The target is a BglG family transcription antiterminator from Bacilli.

Target sequence: MGTAQLLLLKLKNQFPNELNILGTTEYYELKKQPLYDIDFVISTIPIPEKLPVPVIQISTLLGNQDVSKIEKLVHHDFEIIENYMRKSFTYLKRDFSSKEEVIYFLGDRLMEDGIVNSNFIHSVLERENYSPTSFGNLVAIPHPMDPQVNDTFWSIVTLKQPIQWDDKPVQFICLLNVSKQNQMEESKPMYDVLMKLLDNRRIIHRLLQCETYEELKKVLRSL

Starting nanobody binder, numbered sequentially along the chain: QVQLQESGGGLVQPGGSLRLSCSASGSISSFDAMGWYRQALGKQRELVANIFNNGKTFYIDSVKGRFTISRDNAKNMVYLQMNSLKPEDTAVYFCNAKKFRDELEISGESYWGQGTQVTVSS

Folding the sequences together gives this model.
């Protein structure tokens, strides 16, 4: 049994539910492989090139340190997502009929808690007027032109039925409440994870079935 | 890096008109939105009007029909024509420019001028 096959078996045994191992490849073939459905690459050798996906270098023995590296990566995206989620601003299986109805609902909830003023709703509507924030995959990501909050967080709505958000159907809405102290480097990990989440058709479908916040978190943890 | 300079403020009687101008040190065609905000004494700064790089405009209700925003890319100027001025329009008016950081158009760089005083009183 070769070293690569033994490591593959160890990885499958150690992470039976967390990893979907799609295959193996040799180093010089790596750049010729399509990576569009790959979350990350595990390597026993250094990879000096910058790839479109993360690379984890481990030993052939899969020691405790190697297991810990993989565990952190497997749950990394959920830990980022969880920092932006708020149970009190998550609304599931709602029955709204227009994007304006959703935007006013979300803005009013934030105003009731003293987090924003009426400038916030104006700013979100202003941004929608420029270009609709329907993303595709039943998703919209409304957000203000101007940052209005102290800490960045998400307001989430799922709808019982899709609605027309200008030219696209939307059923999952993520309002981005952007911090006044937002810095580009601080924000990039959030945007990267958000884009990965919202482009994942299977995950969005599962999120739309959730009836509780805890179900929502469980689906997001499987990302 | 980018500097914005307002001009055209002053004292005017109710019902009068003023035209505010905003010049930029760099090309205004590189910004995704430019606009005017105002701050009355003791109040928070509020949006008045924006013009986007696609030509769309946005106005708050209290100025619709009275104010007109426009831009001249060749002269690097943004203008606010203010007609039928009311005492409630008294404020410092600030030019603002925004640049979106990514394809999601979330959270951009924002640049402010120093402001120009507009006073509407009899």
């Amino acid at each position: 049994m070769g070293t690569a096959q033994l490591l593959l078996l160890k990885l499958k045994n150690q992470f039976p539910n967390e990893l979907n191992i799609l295959g193996t490849t040799e180093y010089y073939e790596l750049k010729k492989q399509p990576l569009y459905d790959i979350d990350f690459v595990i390597s026993t050798i250094p990879i000096p090139e910058k790839l479109p996906v993360p690379v984890i270098q481990i030993s052939t023995l899969l020691g405790n340190q190697d297991v810990s590296k993989i565990e952190k990566l497997v749950h990394h995206d959920f830990e980022i997502i969880e920092n932006y989620m708020r149970k009190s601003f998550t609304y599931l299986k709602r029955d709204f009929s227009s994007k304006e109805e959703v935007i006013y609902f979300l803005g009013d909830r934030l105003m009731e808690d003293g987090i924003v003023n009426s400038n916030f709703i104006h700013s979100v509507l202003e941004r929608e007027n420029y270009s609709p924030t329907s993303f595709g995959n039943l998703v919209a990501i409304p957000h203000p032109m101007d940052p209005q909050v102290n800490d960045t967080f998400w307001s989430i709505v799922t709808l019982k039925q899709p609605i027309q958000w200008d030219d696209k159907p939307v059923q999952f809405i993520c309002l981005l409440n952007v911090s006044k102290q937002n810095q580009m480097e601080e924000s990039k990990p959030m945007y990267d994870v958000l884009m990965k989440l919202l482009d994942n058709r299977r995950i969005i479908h599962r999120l739309l079935q959730c009836e509780t916040y805890e179900e929502l978190k469980k689906v997001l943890r499987s990302l | 890096q980018v500097q914005l300079q307002e001009s055209g403020g002053g004292l005017v009687q109710p019902g009068g008109s003023l035209r505010l101008s905003c010049s930029a040190s760099g090309s205004i065609s590189s910004f995704d939105a430019m606009g005017w905000y105002r701050q009355a004494l003791g109040k928070q700064r509020e949006l008045v009007a924006n013009i986007f790089n696609n030509g769309k405009t946005f106005y708050i209700d209290s100025v619709k029909g009275r104010f007109t925003i426009s831009r001249d890319n060749a002269k690097n100027m943004v203008y606010l024509q203010m007609n039928s001025l009311k005492p409630e329009d008294t404020a410092v008016y600030f030019c603002n420019a925004k640049k979106f950081r990514d394809e999601l158009e979330i959270s951009g760089e924002s640049y402010w001028g120093q402001g120009t005083q507009v006073t509407v009183s009899s």

All structures and binding outcomes here are computed predictions, not measurements.

## Variant 1: Arg101Leu

The template, meaning the best design so far, begins as the starting nanobody. Its Arg101, in CDR3, only grazes target Gln183 and Met184. True or false: Arg101Leu would favor binding.

Prediction: False; binding looks unaffected, and the template stays. Leucine merely brushes target Met184, so the position probably contributes little.

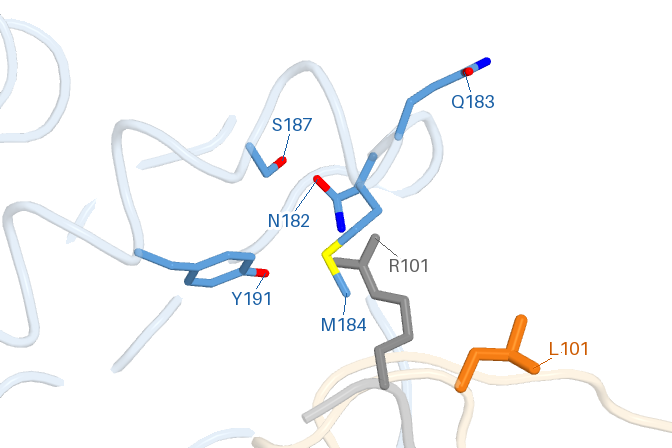
Arg101Leu near target Gln183 and Met184, with the old side chain gray, the new one orange and target residues blue. The close-ups each come from a single predicted structure, whose polar contacts are dashed; the text goes by what most predictions agree on, which may be fewer bonds.

## Variant 2: Phe58Tyr

Phe58, in the binder's CDR2, rests against target Glu126. Would Phe58Tyr disrupt binding?

Prediction: No, binding looks undisturbed. Tyrosine hydrogen-bonds to target His122 and lies against His122, Leu125 and Glu126. The added contacts bring no clear gain, suggesting that the shared ring does the work. The template keeps phenylalanine.

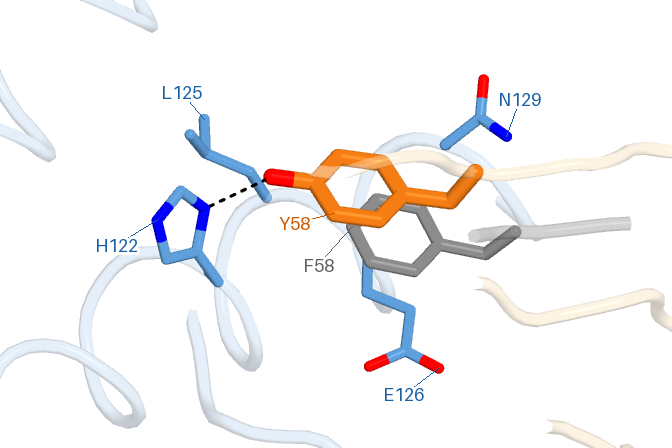
Phe58Tyr with target His122, Leu125 and Glu126.

## Variant 3: Phe58Glu

Phe58Glu replaces that same binder ring, beside target Glu126, with an acid. I need a binder at least as good as the template. Does this variant clear that bar?

Prediction: No, it falls far short. No reliable bound arrangement emerges, so its contacts cannot be read. Losing the ring and bringing two negative charges together are plausible causes.

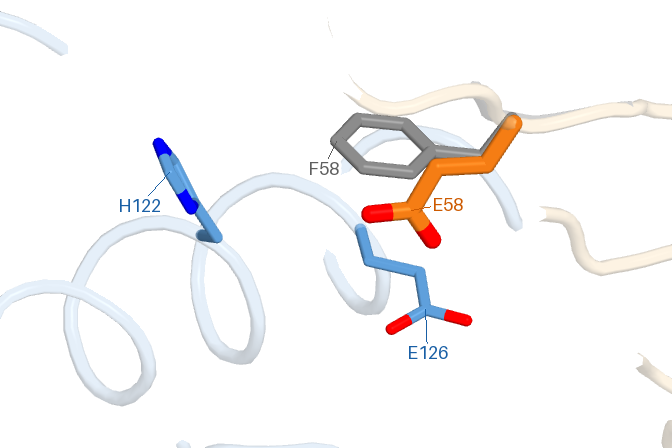
Phe58Glu laid onto the template's pose, with target His122 and Glu126.

## Variant 4: Asp102Ser

Asp102, in CDR3, has only glancing contact with target Tyr191. True or false: Asp102Ser would improve on the template.

Prediction: False; expected binding is about the same, and aspartate stays. Serine finds no lasting contact. Binder Leu104 loses its backbone hydrogen bond to target Arg127, and binder Glu105 its packing against target Tyr130, at no evident cost.

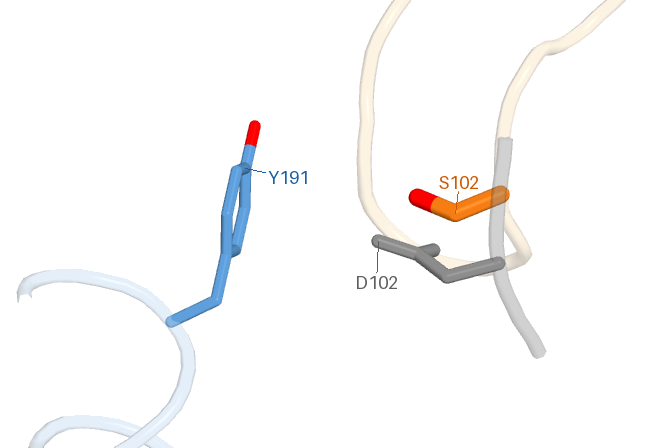
Asp102Ser with target Tyr191.

## Variant 5: Lys56His

Lys56, in CDR2, donates a hydrogen bond to the backbone of target Asn129. Would Lys56His disrupt binding?

Prediction: Yes, modelled binding is severely disrupted, and the mutation is dropped. The variant cannot be placed on the target with confidence. A shorter, stiffer ring may fit poorly where flexible lysine sits.

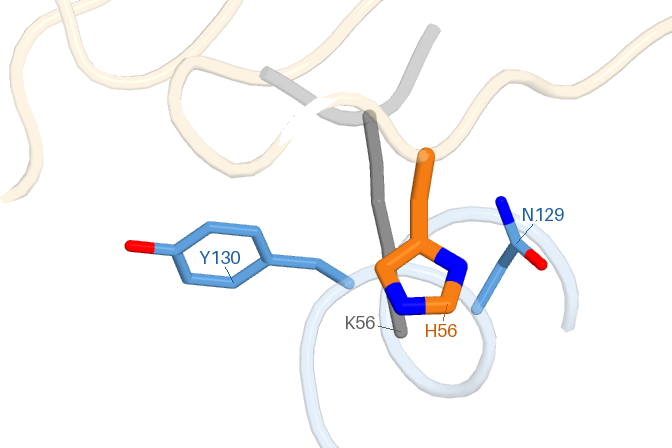
Lys56His with target Asn129 and Tyr130.

## Variant 6: Arg101Lys

Arg101Lys keeps the positive charge at the CDR3 position that skims target Gln183 and Met184. Is this variant at least as good as the template?

Prediction: Yes, it matches the template without replacing it. Lysine holds no steady contact. With arginine, leucine and lysine faring alike, charge seems unimportant here.

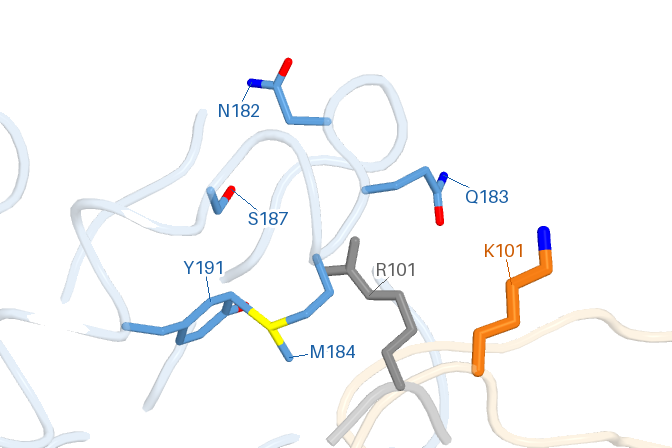
Arg101Lys with target Gln183 and Met184.

## Variant 7: Ser107Phe

Ser107, in CDR3, scarcely reaches target Asn182. True or false: relative to the template, Ser107Phe would favor binding.

Prediction: True, and the mutation joins the template. The ring settles against target Val178, Ser187 and Tyr191. It probably helps by burying a largely nonpolar surface that serine is too small to cover.

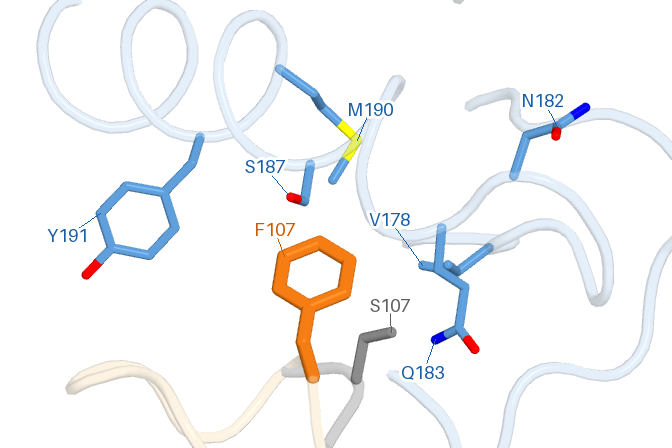
Ser107Phe with target Val178, Ser187 and Tyr191.

## Variant 8: Glu105Ala

Glu105, in CDR3, forms a salt bridge with target Arg127 and leans on Tyr130, while its backbone hydrogen-bonds to target Arg127 and His143. Would Glu105Ala disrupt binding?

Prediction: No, it enhances computed binding and is carried forward with Ser107Phe. Alanine gives up the salt bridge and the Tyr130 contact, but keeps both backbone bonds and packs against target Arg127. A salt bridge does not always repay the cost of stripping water from a charge, which may be the case here.

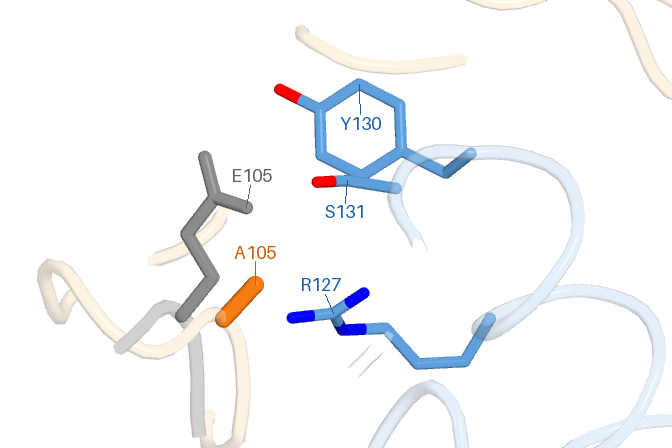
Glu105Ala with target Arg127 and Tyr130.

## Variant 9: Thr57Leu

Thr57, in CDR2, hydrogen-bonds through its backbone to target Asn129. I need a binder no worse than the template. Does Thr57Leu qualify?

Prediction: Yes, it comes out level, and the template keeps threonine. Leucine makes the same bond, so the backbone appears to matter more than the side chain.

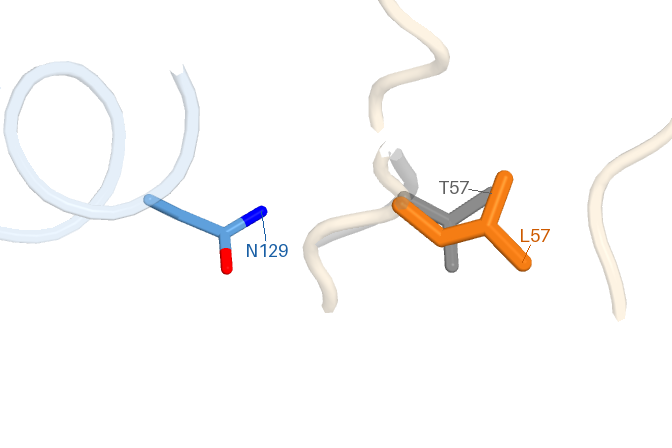
Thr57Leu with target Asn129.

## Variant 10: Asn50Ile

Asn50, in CDR2, sits against target Glu126 and hydrogen-bonds to it. True or false: Asn50Ile would favor binding.

Prediction: False; it would strongly disfavor binding, so asparagine stays. Isoleucine still touches target Glu126 but cannot hydrogen-bond to it, probably leaving a covered charge short of a partner. A new salt bridge between binder Arg101 and target Glu185 does not compensate.

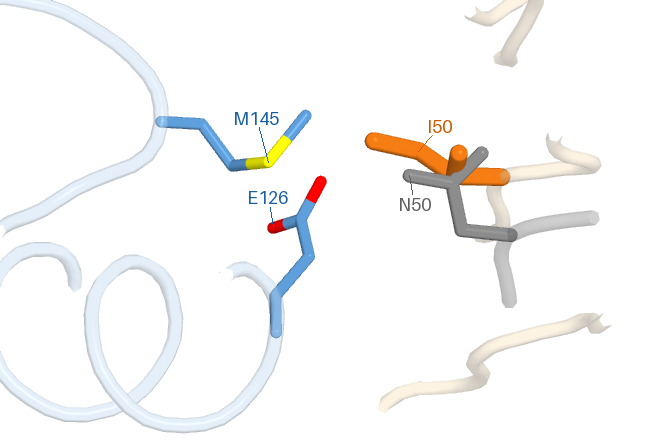
Asn50Ile with target Glu126 and Met145.

## Variant 11: Ile106Thr

Ile106, in CDR3, nestles against target His143 and Leu176. Would Ile106Thr disrupt binding?

Prediction: Yes, expected binding drops sharply, and isoleucine is retained. Threonine touches target His143 and Val178 but not Leu176. Binder Leu104 loses its backbone bond to target His143 and its contact with Tyr191, and binder Ala105 stops packing against target Arg127, although binder Phe107 gains contact with target Asp146. A smaller, more polar residue in this nonpolar spot seems to unsettle the surrounding loop.

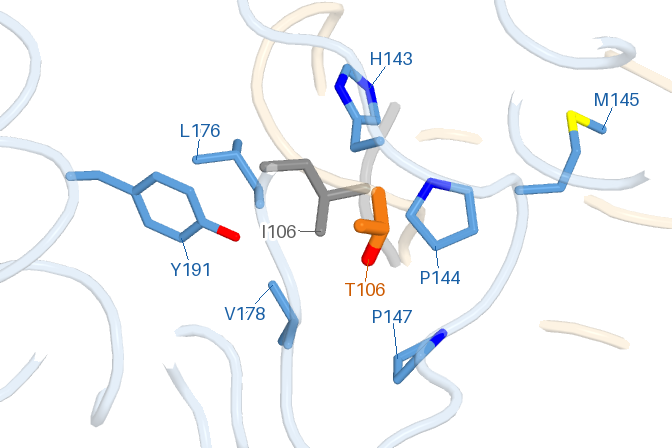
Ile106Thr with target His143, Leu176 and Val178.

## Variant 12: Lys56Tyr

In the current template, Lys56 of CDR2 only brushes target Asn129 and Tyr130. If the template sets the bar, does Lys56Tyr clear it?

Prediction: No, it misses by a wide margin. Tyrosine packs against target Asn129, so the contacts do not explain the loss. Since histidine also fares badly, this position may tolerate rings poorly or benefit from lysine's charge.

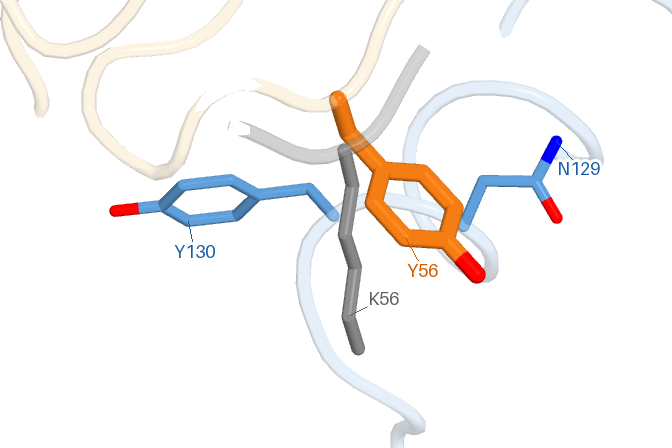
Lys56Tyr with target Asn129 and Tyr130.

## Variant 13: Phe58Val

Binder Phe58 now lies across target Leu125, Glu126 and Asn129. True or false: relative to the template, Phe58Val would favor binding.

Prediction: False; modelled binding is far worse, and the template stands. Valine reaches only target Glu126. Hydrogen bonds from binder Asn54 and Thr57 to target Tyr130 and Asn129, respectively, disappear, as does binder Phe107's contact with target Pro147. With tyrosine tolerated but neither glutamate nor valine, a broad aromatic ring appears necessary against this helix.

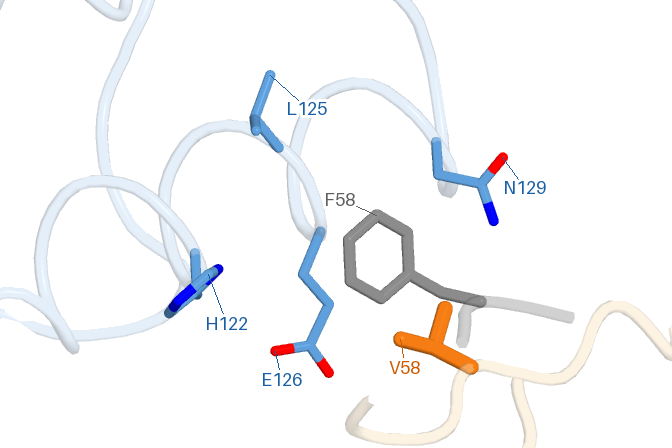
Phe58Val with target Leu125, Glu126 and Asn129.

## Variant 14: Phe107Tyr

In the template, Phe107 of CDR3 contacts target Pro147, Val178, Gln183, Met184 and Ser187. Would Phe107Tyr, which adds one hydroxyl, disrupt binding?

Prediction: Yes, computed binding suffers badly, and phenylalanine stays. Tyrosine hydrogen-bonds to target Ser187 and rests against Val178, Gln183, Met184 and Tyr191, but leaves Pro147. These contacts hardly account for so large a loss; perhaps the hydroxyl is costly to bury or shifts the ring.

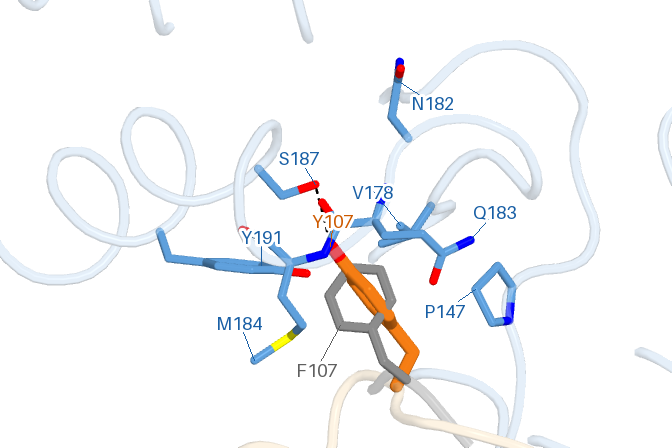
Phe107Tyr with target Pro147, Val178, Ser187 and Tyr191.

## Variant 15: Gly108Lys

Gly108, in CDR3, shares a backbone-to-backbone hydrogen bond with target Met145. I need a binder at least as good as the template. Does Gly108Lys deliver?

Prediction: Yes, it surpasses the template and takes its place. Lysine hydrogen-bonds to the backbone of target Pro144 and lies along Met145. Binder framework residue Tyr37 now touches and hydrogen-bonds to target Asp146, and binder Asp102 packs against target Tyr191.

These gains apparently outweigh the costs: lysine sits near the like-charged target Arg127, binder Ala105 loses its backbone bond to that arginine, and binder Phe107 parts from target Pro147.

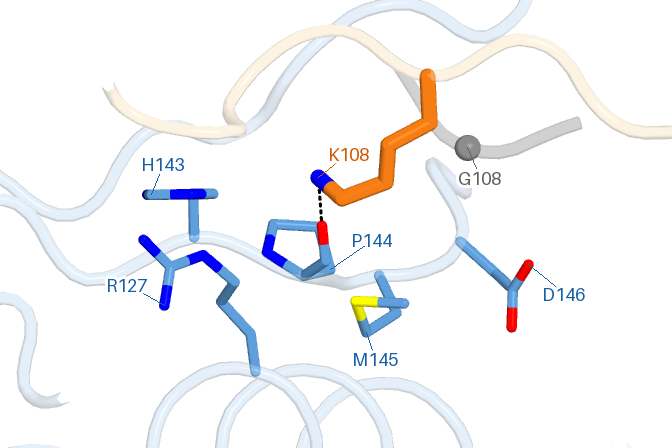
Gly108Lys with target Arg127, Pro144 and Met145.

## Variant 16: Asp102Glu

Asp102 of CDR3 now rests against target Tyr191. True or false: Asp102Glu, which lengthens the side chain by one carbon, would favor binding.

Prediction: False; it would disfavor binding and is not kept. Glutamate has no stable contact, binder Tyr37 lets go of target Asp146, and binder Phe58 leaves target Leu125. Binder Asn53, Lys98 and Leu104 gain contacts with target Tyr130, Asp146 and Ile141, respectively, without making up the difference. Because serine is tolerated in an earlier template, extra length may be the problem.

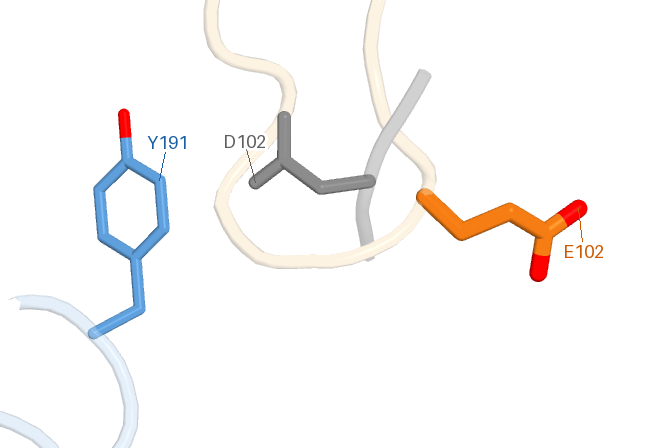
Asp102Glu with target Tyr191.

## Variant 17: Phe52Trp

Phe52, in CDR2, fits among target Glu126, Tyr130 and Met145. Would Phe52Trp disrupt binding?

Prediction: Yes, expected binding is much poorer, and the template is unchanged. Tryptophan hydrogen-bonds to target Glu126 and contacts Arg127, Tyr130 and Met145, while binder Ala105 regains its backbone bond to target Arg127. However, binder Phe58 loses target Leu125 and Asn129, and binder Phe100 loses target Met145. The larger ring probably makes room for itself at its neighbors' expense.

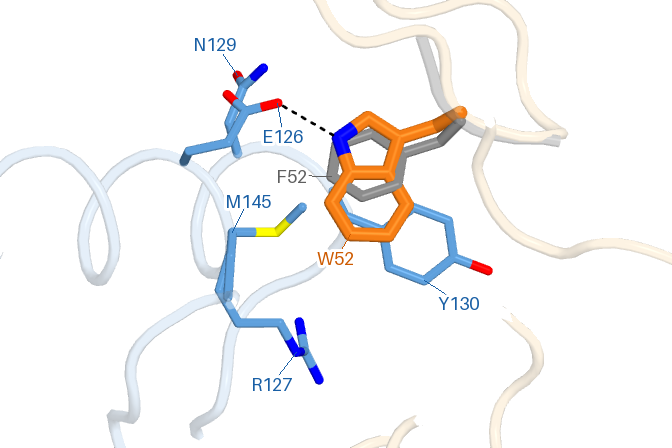
Phe52Trp with target Glu126, Arg127, Tyr130 and Met145.

## What the target wants

The best design carries Glu105Ala/Ser107Phe/Gly108Lys. It is predicted to bind far better than the starting nanobody, with a confidently modelled interface.

Final sequence: QVQLQESGGGLVQPGGSLRLSCSASGSISSFDAMGWYRQALGKQRELVANIFNNGKTFYIDSVKGRFTISRDNAKNMVYLQMNSLKPEDTAVYFCNAKKFRDELAIFKESYWGQGTQVTVSS

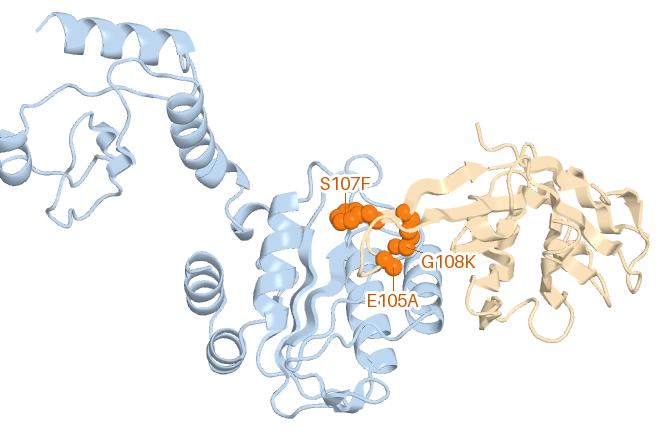
The final complex, with the target pale blue, the binder pale orange and the Glu105Ala/Ser107Phe/Gly108Lys side chains as orange spheres.

In CDR3, the predictions favor a nonpolar stretch from 104 to 107, held by backbone hydrogen bonds to target Arg127 and His143. Binder Leu104 meets target Phe135 and Tyr191, a small alanine suits 105, Ile106 reaches target Leu176, and Phe107 covers target Gln183, Met184, Ser187 and Tyr191. Next to them, lysine is preferred to glycine at 108, against target Pro144 and Met145.

In CDR2, which faces the target helix bearing Glu126 and Tyr130, they favor a hydrogen-bonding asparagine at 50, phenylalanine at 52, lysine at 56, and phenylalanine or tyrosine at 58. Binder positions 57 and 101 tolerate the substitutions tried.

The predictions argue against losing the hydrogen bond at binder position 50, placing rings at 56, removing the ring at 58, adding hydroxyls at 106 or on the ring at 107, and enlarging 52 or 102. A new contact alone is a poor guide, so check what the rest of the interface gives up to make it.